Mutational analysis of a nanobody against a bacterial thioredoxin-like fold protein

The starting design is a 114-residue nanobody (VHH) that sits against its target, a bacterial thioredoxin-like fold domain-containing protein, mainly through CDR2 and the neighbouring framework. All structures and binding changes here are computed by a model, not measured.

Target sequence: MEPHEKATQDCLAIEDDGAALACLKKVIEQYSDSDSCRPKLVLLVQEGCMPCKEEAALHKDDIARGIVQKISVNSSEGFAIAKKNDIFRIPSLLLLDCHDNLIMPV

Starting nanobody: QVQLQESGGGLVQAGGSLRLSCAASGSSISDLPAGWYRQAPGKQREFVAISRDDFALYAGSVKGRFTISRDNAKNTVYLQMNSLEPEDTAVYYCNVREDDDHYWGQGTQVTVSA

In silico complex, binder last:
């Protein structure tokens, strides 16, 4: 088990959802080195989607810091993530591994 | 160049169903992302559904009630709308994306009465 996987599992064991999410964000920052396989938080969005804009606003600071990646489903990357992981609704906030496999919806 | 023509709109009571059609001409759309947007009075045009690569994504407000589908032999995209609510009242627009270009139809009115 890679170190980031252990750290992620430890975060998910936290009962308080706010504390668990804060824990996950710290793991993402800690493993930000491009040489490591690390988890990602991805917000899938679409143009002309007011709920998407509202969700992005809730995560504005984390998007600016690169902790949450806002990805449009108009892009090949965004659509592939949705299709691979059977995500049928947008907006969706997803915890992914470094291979874009869904760990869990957030 | 792609030309789009929507049809199938109308007046329906809440709980009812409608099927919208978007017939494309000029070019095949079978390999292009195609979808539906809607615009209610006084609001901006909003995303409803998109179909690409035999997969579909929906706005959360319509997931489970609306289904996008294609008939490539007819170069046509459909939106099946079930369990309609008054909040679904809008002009519905078909959209096809080719690279960075968007092609739009003229729209079809859907009115859902209580």
């Amino acid at each position: 088990m890679e170190p980031h996987e252990k750290a992620t599992q430890d975060c998910l064991a936290i009962e308080d959802d706010g504390a668990a999410l804060a824990c996950l964000k710290k793991v993402i920052e800690q493993y930000s080195d491009s040489d490591s396989c690390r988890p990602k938080l991805v917000l899938l969005v679409q143009e002309g989607c007011m709920p998407c804009k509202e969700e992005a606003a809730l995560h504005k600071d984390d998007i600016a810091r690169g902790i949450v990646q806002k990805i449009s489903v108009n892009s090949s990357e965004g659509f592939a993530i949705a299709k691979k992981n059977d995500i049928f609704r947008i907006p969706s906030l997803l915890l992914l591994d470094c291979h874009d496999n869904l760990i869990m919806p957030v | 160049q792609v030309q789009l023509q929507e049809s199938g709109g109308g007046l329906v009571q809440a709980g009812g169903s409608l099927r919208l059609s978007c017939a494309a001409s000029g070019s095949s759309i079978s390999d292009l992302p195609a979808g539906w947007y809607r615009q209610a009075p006084g609001k901006q045009r909003e995303f409803v559904a998109i179909s690409r690569d035999d997969f579909a994504l929906y706005a959360g407000s319509v997931k489970g009630r609306f289904t996008i589908s294609r008939d490539n032999a007819k170069n046509t995209v459909y939106l099946q709308m079930n369990s309609l609510e008054p909040e679904d009242t809008a002009v519905y627009y078909c959209n096809v994306r080719e690279d960075d270009d968007h092609y739009w139809g003229q729209g079809t009115q859907v009115t859902v009465s209580a």

Residues are numbered sequentially along each chain, not by an antibody scheme. Nanobody Phe55 and Leu57 cover a largely hydrophobic target patch around Phe79, Ala82 and Phe88. The backbones of nanobody Tyr58 and Gly60 pair with the target loop carrying Phe88 and Ile90, while framework Phe47 lies against target Gln46 and Ile90. Nanobody Arg52 hydrogen-bonds to target Ser76 and the Asn74 backbone, and Arg97 in CDR3 forms a salt bridge with target Glu47. Each candidate mutates the incumbent, the best nanobody so far, and is compared with it.

(1) Tyr58→Leu with Ala59→Met is predicted to bind much worse. In the incumbent, Tyr58 makes backbone hydrogen bonds with target Phe88 and Ile90, and Ala59 grazes target Arg89 and Ile90. The candidate cannot be placed reliably, so its contacts are unknown. Either new side chain might disturb the backbone pairing.

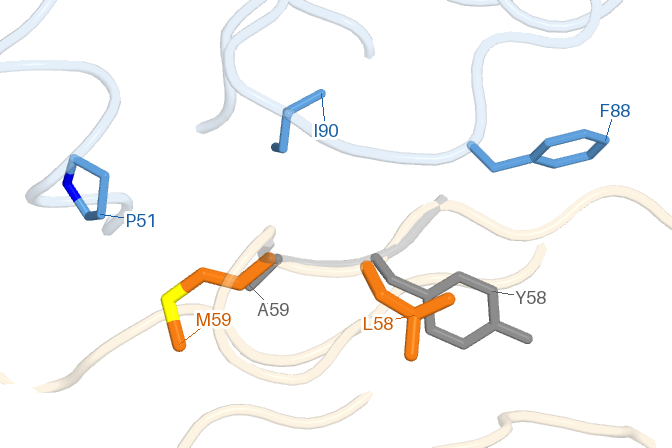
Tyr58→Leu and Ala59→Met, with old side chains in gray, new ones in orange, and target Pro51, Phe88 and Ile90 in blue. Here and below, any dashes link polar atoms that lie close in one sampled model; the description keeps to bonds found in a majority of the models.

(2) Leu57→Phe and His102→Tyr together are predicted to diminish binding. Leu57 fits among target Val73, Phe79, Ala82 and Phe88, whereas His102 in CDR3 only brushes target Glu47. No dependable binding mode emerges. A rigid ring may be too bulky for the space leucine fills, though the two mutations are not separated.

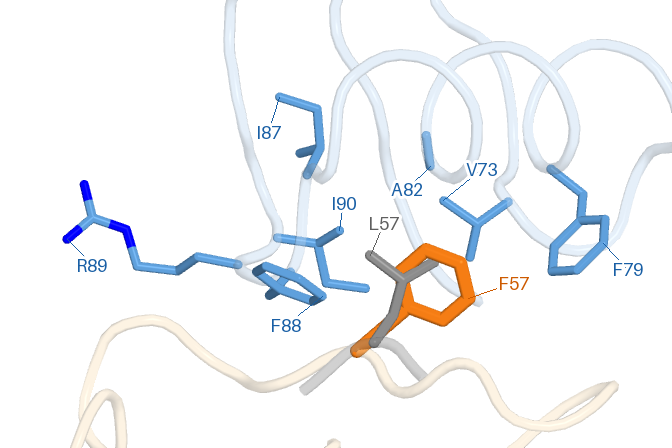
Leu57→Phe among target residues including Val73, Phe79, Ala82 and Phe88.

(3) Tyr58→Trp alone is predicted to be damaging. The hydrogen bonds from this position to target Phe88 and Ile90 use main-chain atoms that tryptophan also has, yet the candidate's placement is uncertain. The contacts do not explain the loss, but they show that a residue engaged through its backbone is not necessarily free to vary.

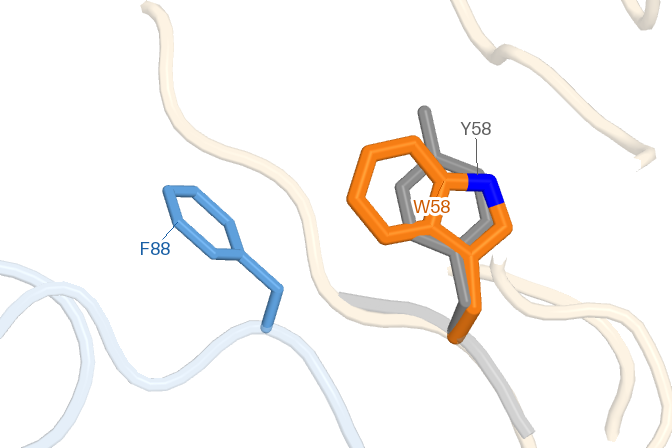
Tyr58→Trp beside target Phe88.

(4) Ser51→Glu with His102→Asp is predicted to boost binding. Position 51 in CDR2 has no persistent target contact before or after, and Asp102 gives up histidine's marginal contact with target Glu47. Nanobody Arg52 also loses its hydrogen bond to the target Asn74 backbone. None of this accounts for the gain, which might reflect altered loop shape or added negative charge. Both mutations are carried forward in the new incumbent, with neither credited alone.

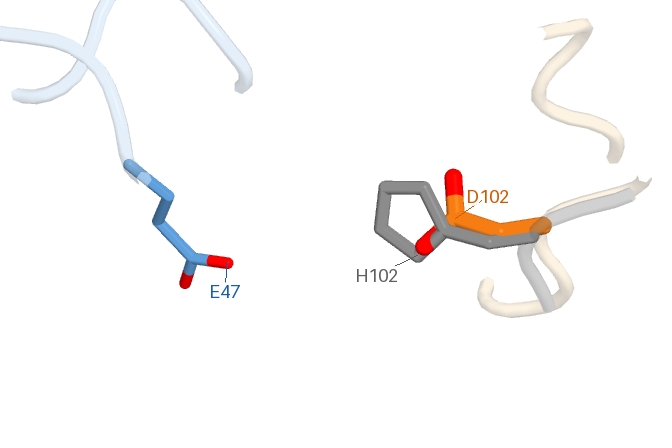
His102→Asp shown with target Glu47.

(5) Phe55→Leu is predicted to diminish binding sharply. The incumbent's phenyl ring spans Phe79, Ala82 and Lys83 on a target helix and Asp86, Ile87 and Phe88 in the following loop. With leucine, the model settles on no clear arrangement. Hydrophobicity alone appears insufficient, probably because a smaller, branched side chain cannot cover the same surface as a flat ring.

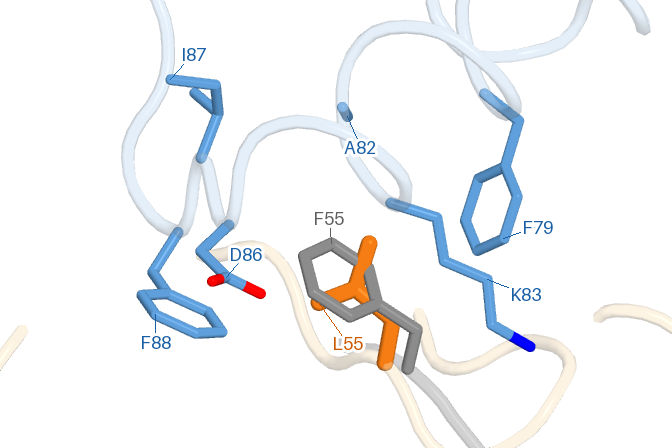
Phe55→Leu with target Phe79, Ala82, Lys83, Asp86, Ile87 and Phe88.

(6) With Ile50→Lys, the nanobody is predicted to bind worse. Ile50 in CDR2 makes only glancing contact with target Gln46 and Asn74. Lysine hydrogen-bonds to both, and nanobody Tyr37 gains a hydrogen bond to Gln46. The new bonds may fail to repay the cost of stripping water from a charged group at the interface.

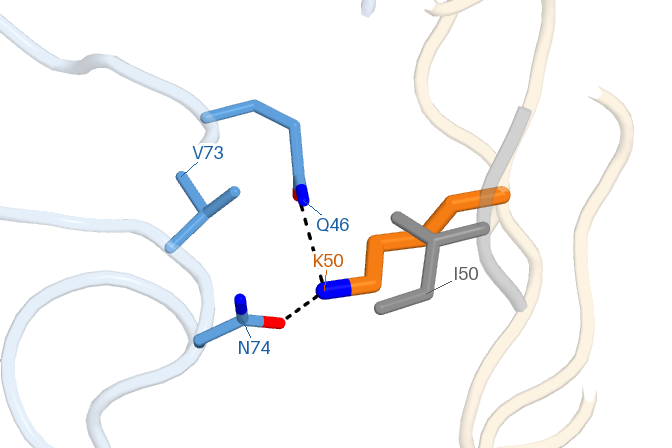
Ile50→Lys near target Gln46, Val73 and Asn74.

(7) Combining Arg52→Gln with Leu57→Tyr is predicted to be severely damaging. Both original residues rest on target Phe79, and Leu57 also meets target Val73, Ala82 and Phe88. The modelled complex is too uncertain to assign new contacts. A large, hydroxyl-bearing ring plausibly suits this nonpolar site poorly, although losing the arginine may contribute.

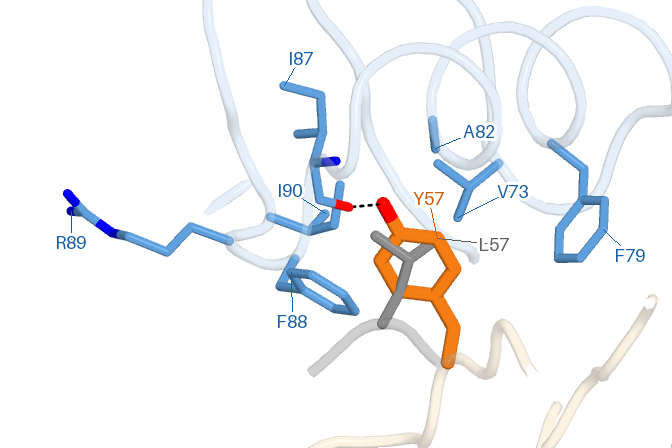
Leu57→Tyr with the target surface around Val73, Phe79, Ala82 and Phe88.

(8) The candidate carrying Asp53→Thr and Leu57→Pro is predicted to bind far worse. In the incumbent, the Asp53 backbone hydrogen-bonds to target Lys83, and Leu57 fills the hydrophobic site. The candidate has no well-defined position on the target. Proline lacks leucine's reach and restricts the main chain, so it could upset both the packing and the backbone pairing at neighbouring Tyr58. The threonine's share is unknown.

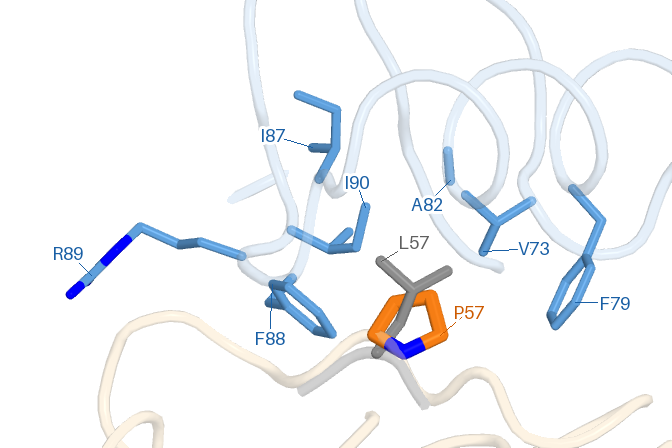
Leu57→Pro alongside target Val73, Phe79, Ala82 and the Ile87 to Ile90 segment.

(9) Arg52→His with Phe55→Trp is predicted to diminish binding greatly. His52 retains the contact with target Phe79. Trp55 keeps phenylalanine's partners and adds a hydrogen bond to the backbone of target Ile87, a residue that nanobody Leu57 now touches too. These contacts offer no evident cause for the decline. The larger indole may fit with strain, or the length and charge of Arg52 may matter.

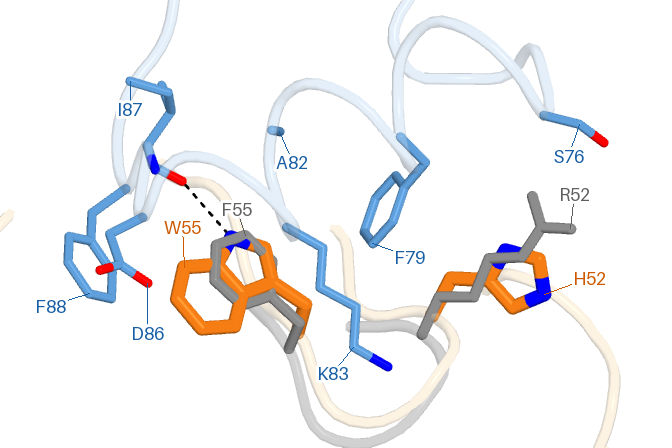
Arg52→His and Phe55→Trp with target residues including Ser76, Phe79, Lys83 and Ile87.

(10) Asp53→Tyr plus Leu57→Val is predicted to be highly damaging. Tyr53 preserves the backbone hydrogen bond to target Lys83. Val57, however, loses target Val73, Phe79, Ala82 and Phe88 and rests only on Ile90, while nanobody Ile50 settles against target Asn74. Valine seems too short to fill the site, though an effect of the tyrosine cannot be excluded.

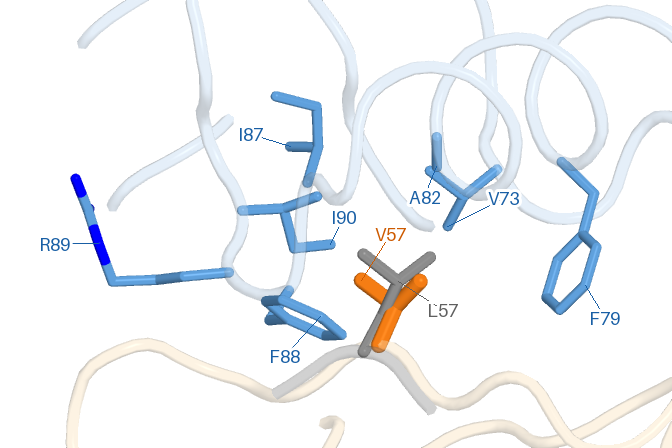
Leu57→Val shown with target residues including Val73, Phe79, Phe88 and Ile90.

(11) On its own, Leu57→His is predicted to make the nanobody bind much worse. Leucine's partners, target Val73, Phe79, Ala82 and Phe88, are all nonpolar, and the histidine variant yields no trustworthy complex. Here the loss traces to position 57 alone. A polar imidazole probably finds neither a matching shape nor hydrogen-bond partners among these side chains.

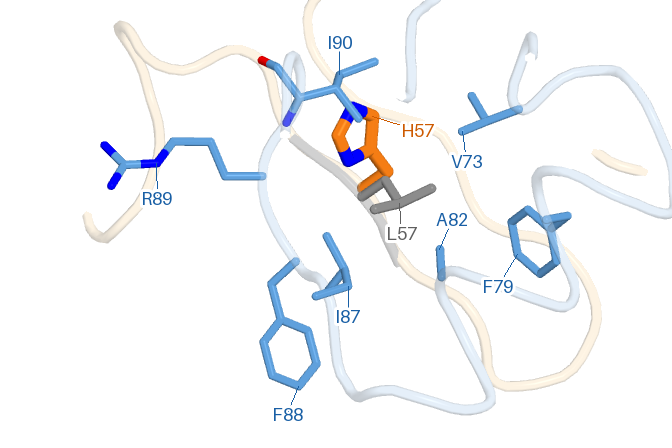
Leu57→His laid onto the earlier design's pose, with target residues including Val73, Phe79, Ala82 and Phe88.

(12) Ala56→Met and Tyr58→Met are jointly predicted to diminish binding substantially. Ala56 lies just within reach of target Ile87 and Phe88, next to the stretch where Tyr58 pairs with the target backbone. The candidate's contacts cannot be established. A longer side chain at 56 might crowd the loop, or the tyrosine might be needed to hold this part of CDR2 in shape.

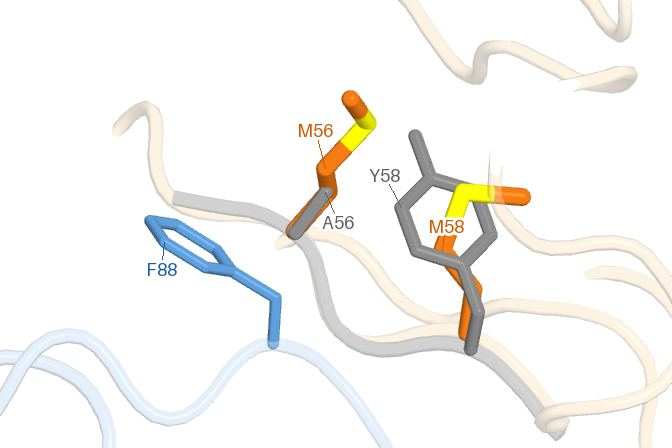
Ala56→Met and Tyr58→Met near target Phe88.

(13) Leu57→Ile is predicted to be advantageous. Isoleucine keeps the contacts with target Val73, Phe79 and Ala82, and exchanges Phe88 for Arg89 and Ile90. It has leucine's size and hydrophobicity but branches closer to the backbone. That shape may direct it toward Ile90, as with valine, while its extra carbon still reaches the target helix. This candidate becomes the incumbent, retaining Glu51 and Asp102.

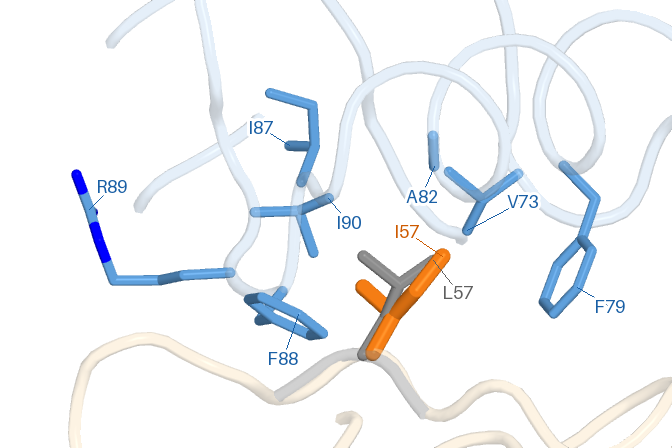
Leu57→Ile amid target residues including Val73, Phe79, Ala82, Arg89 and Ile90.

(14) Phe55→Tyr gives a candidate that is predicted to bind worse. The ring still lies against target Phe79, Ala82, Lys83 and Ile87, and the residue gains a hydrogen bond to the Ile87 backbone, but contact with target Asp86 and Phe88 is lost. Accommodating the hydroxyl may shift the ring, sacrificing packing that is worth more than the added bond.

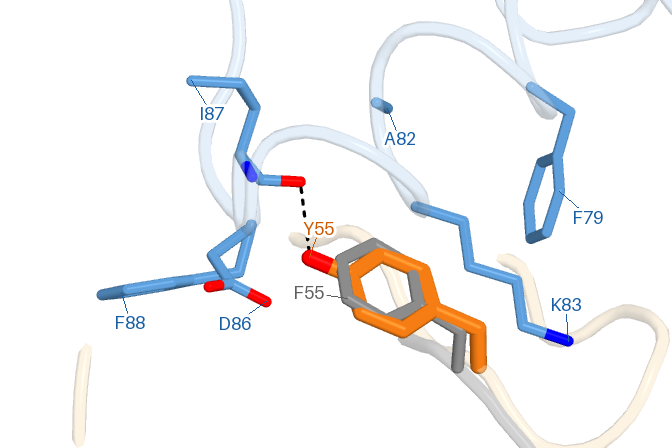
Phe55→Tyr with target Phe79, Ala82, Lys83 and the Asp86 to Phe88 segment.

(15) Ile50→Lys, now in the Ile57 background, is predicted to be damaging. Light contacts with target Gln46, Asn74 and Phe79 give way to hydrogen bonds with Gln46, Asn74 and the Val73 backbone. Nanobody Tyr37 again bonds to target Gln46, but Ile57 loses contact with target Ala82. As in candidate 6, partial burial of a charge is a plausible cost, here accompanied by looser hydrophobic packing.

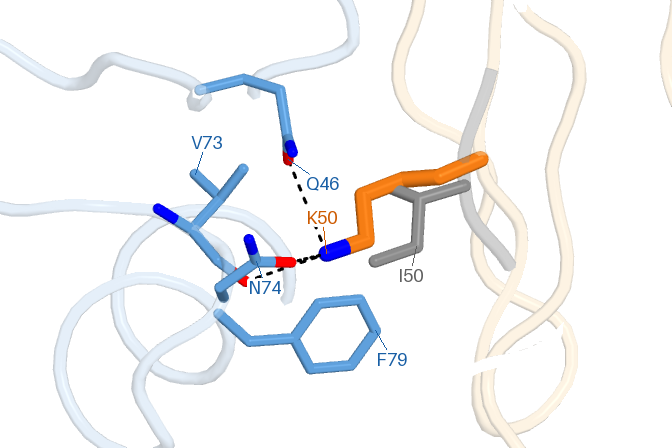
Ile50→Lys beside target Gln46, Val73, Asn74 and Phe79.

(16) Phe55→Ser with Ile57→Tyr is predicted to diminish binding severely. In the incumbent, these two residues together cover the target patch from Val73 and Phe79 across to Phe88 and Ile90. The model finds no convincing way to seat the candidate. Serine probably leaves a gap and tyrosine probably crowds the adjacent site, although their effects cannot be apportioned.

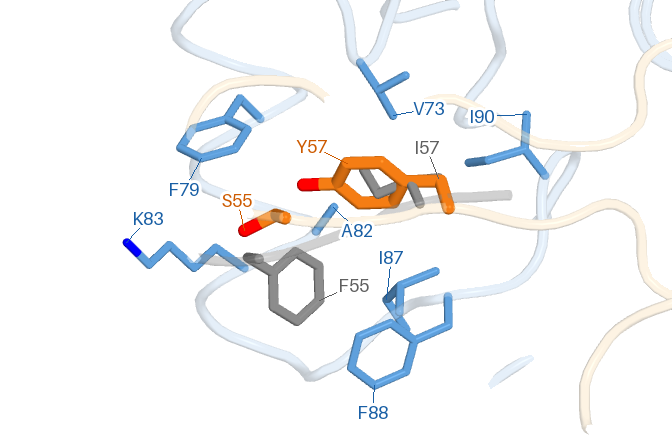
Phe55→Ser and Ile57→Tyr with target residues including Val73, Phe79, Lys83, Phe88 and Ile90.

The best design overall is candidate 13, which carries Ser51→Glu, Leu57→Ile and His102→Asp. It is predicted to bind far better than the starting design, and its interface is modelled with moderate confidence.

Final nanobody: QVQLQESGGGLVQAGGSLRLSCAASGSSISDLPAGWYRQAPGKQREFVAIERDDFAIYAGSVKGRFTISRDNAKNTVYLQMNSLEPEDTAVYYCNVREDDDDYWGQGTQVTVSA

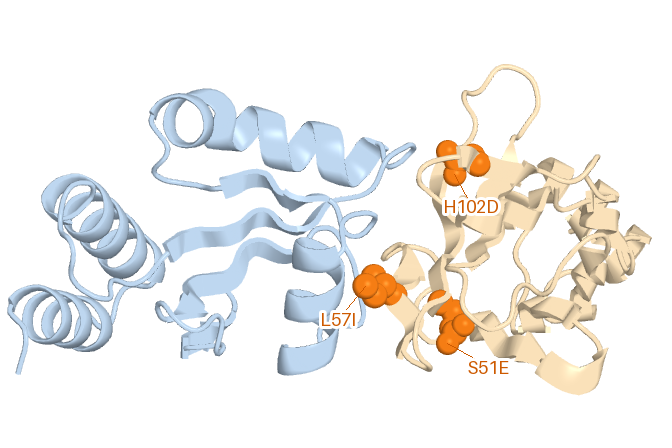
The final complex, with the target in pale blue, the nanobody in pale orange and side chains that differ from the start as orange spheres.

The predictions favor a binder that covers the target's hydrophobic patch with two closely fitted nonpolar side chains. At binder position 55, phenylalanine bridges the target helix and loop better than leucine or tyrosine appears to, and the double mutants containing tryptophan or serine also fare poorly. At position 57, isoleucine is preferred, followed by leucine. Histidine is disfavored there, as is every combination that introduces phenylalanine, tyrosine, valine or proline.

Around this core, the favored design pairs the backbone of binder Tyr58 with target Phe88 and Ile90, Gly60 with target Ile90, and Phe47 with target Gly48. Binder Arg52 engages target Ser76 and Phe79, the Asp53 backbone bonds to target Lys83, and Lys63 rests on target Phe88 and Arg89. The binder's acidic Glu51 and Asp102 are favored as a pair, despite making no lasting target contact. The predictions argue against replacing Tyr58, placing lysine at position 50, or adding hydrogen bonds at the expense of close nonpolar packing.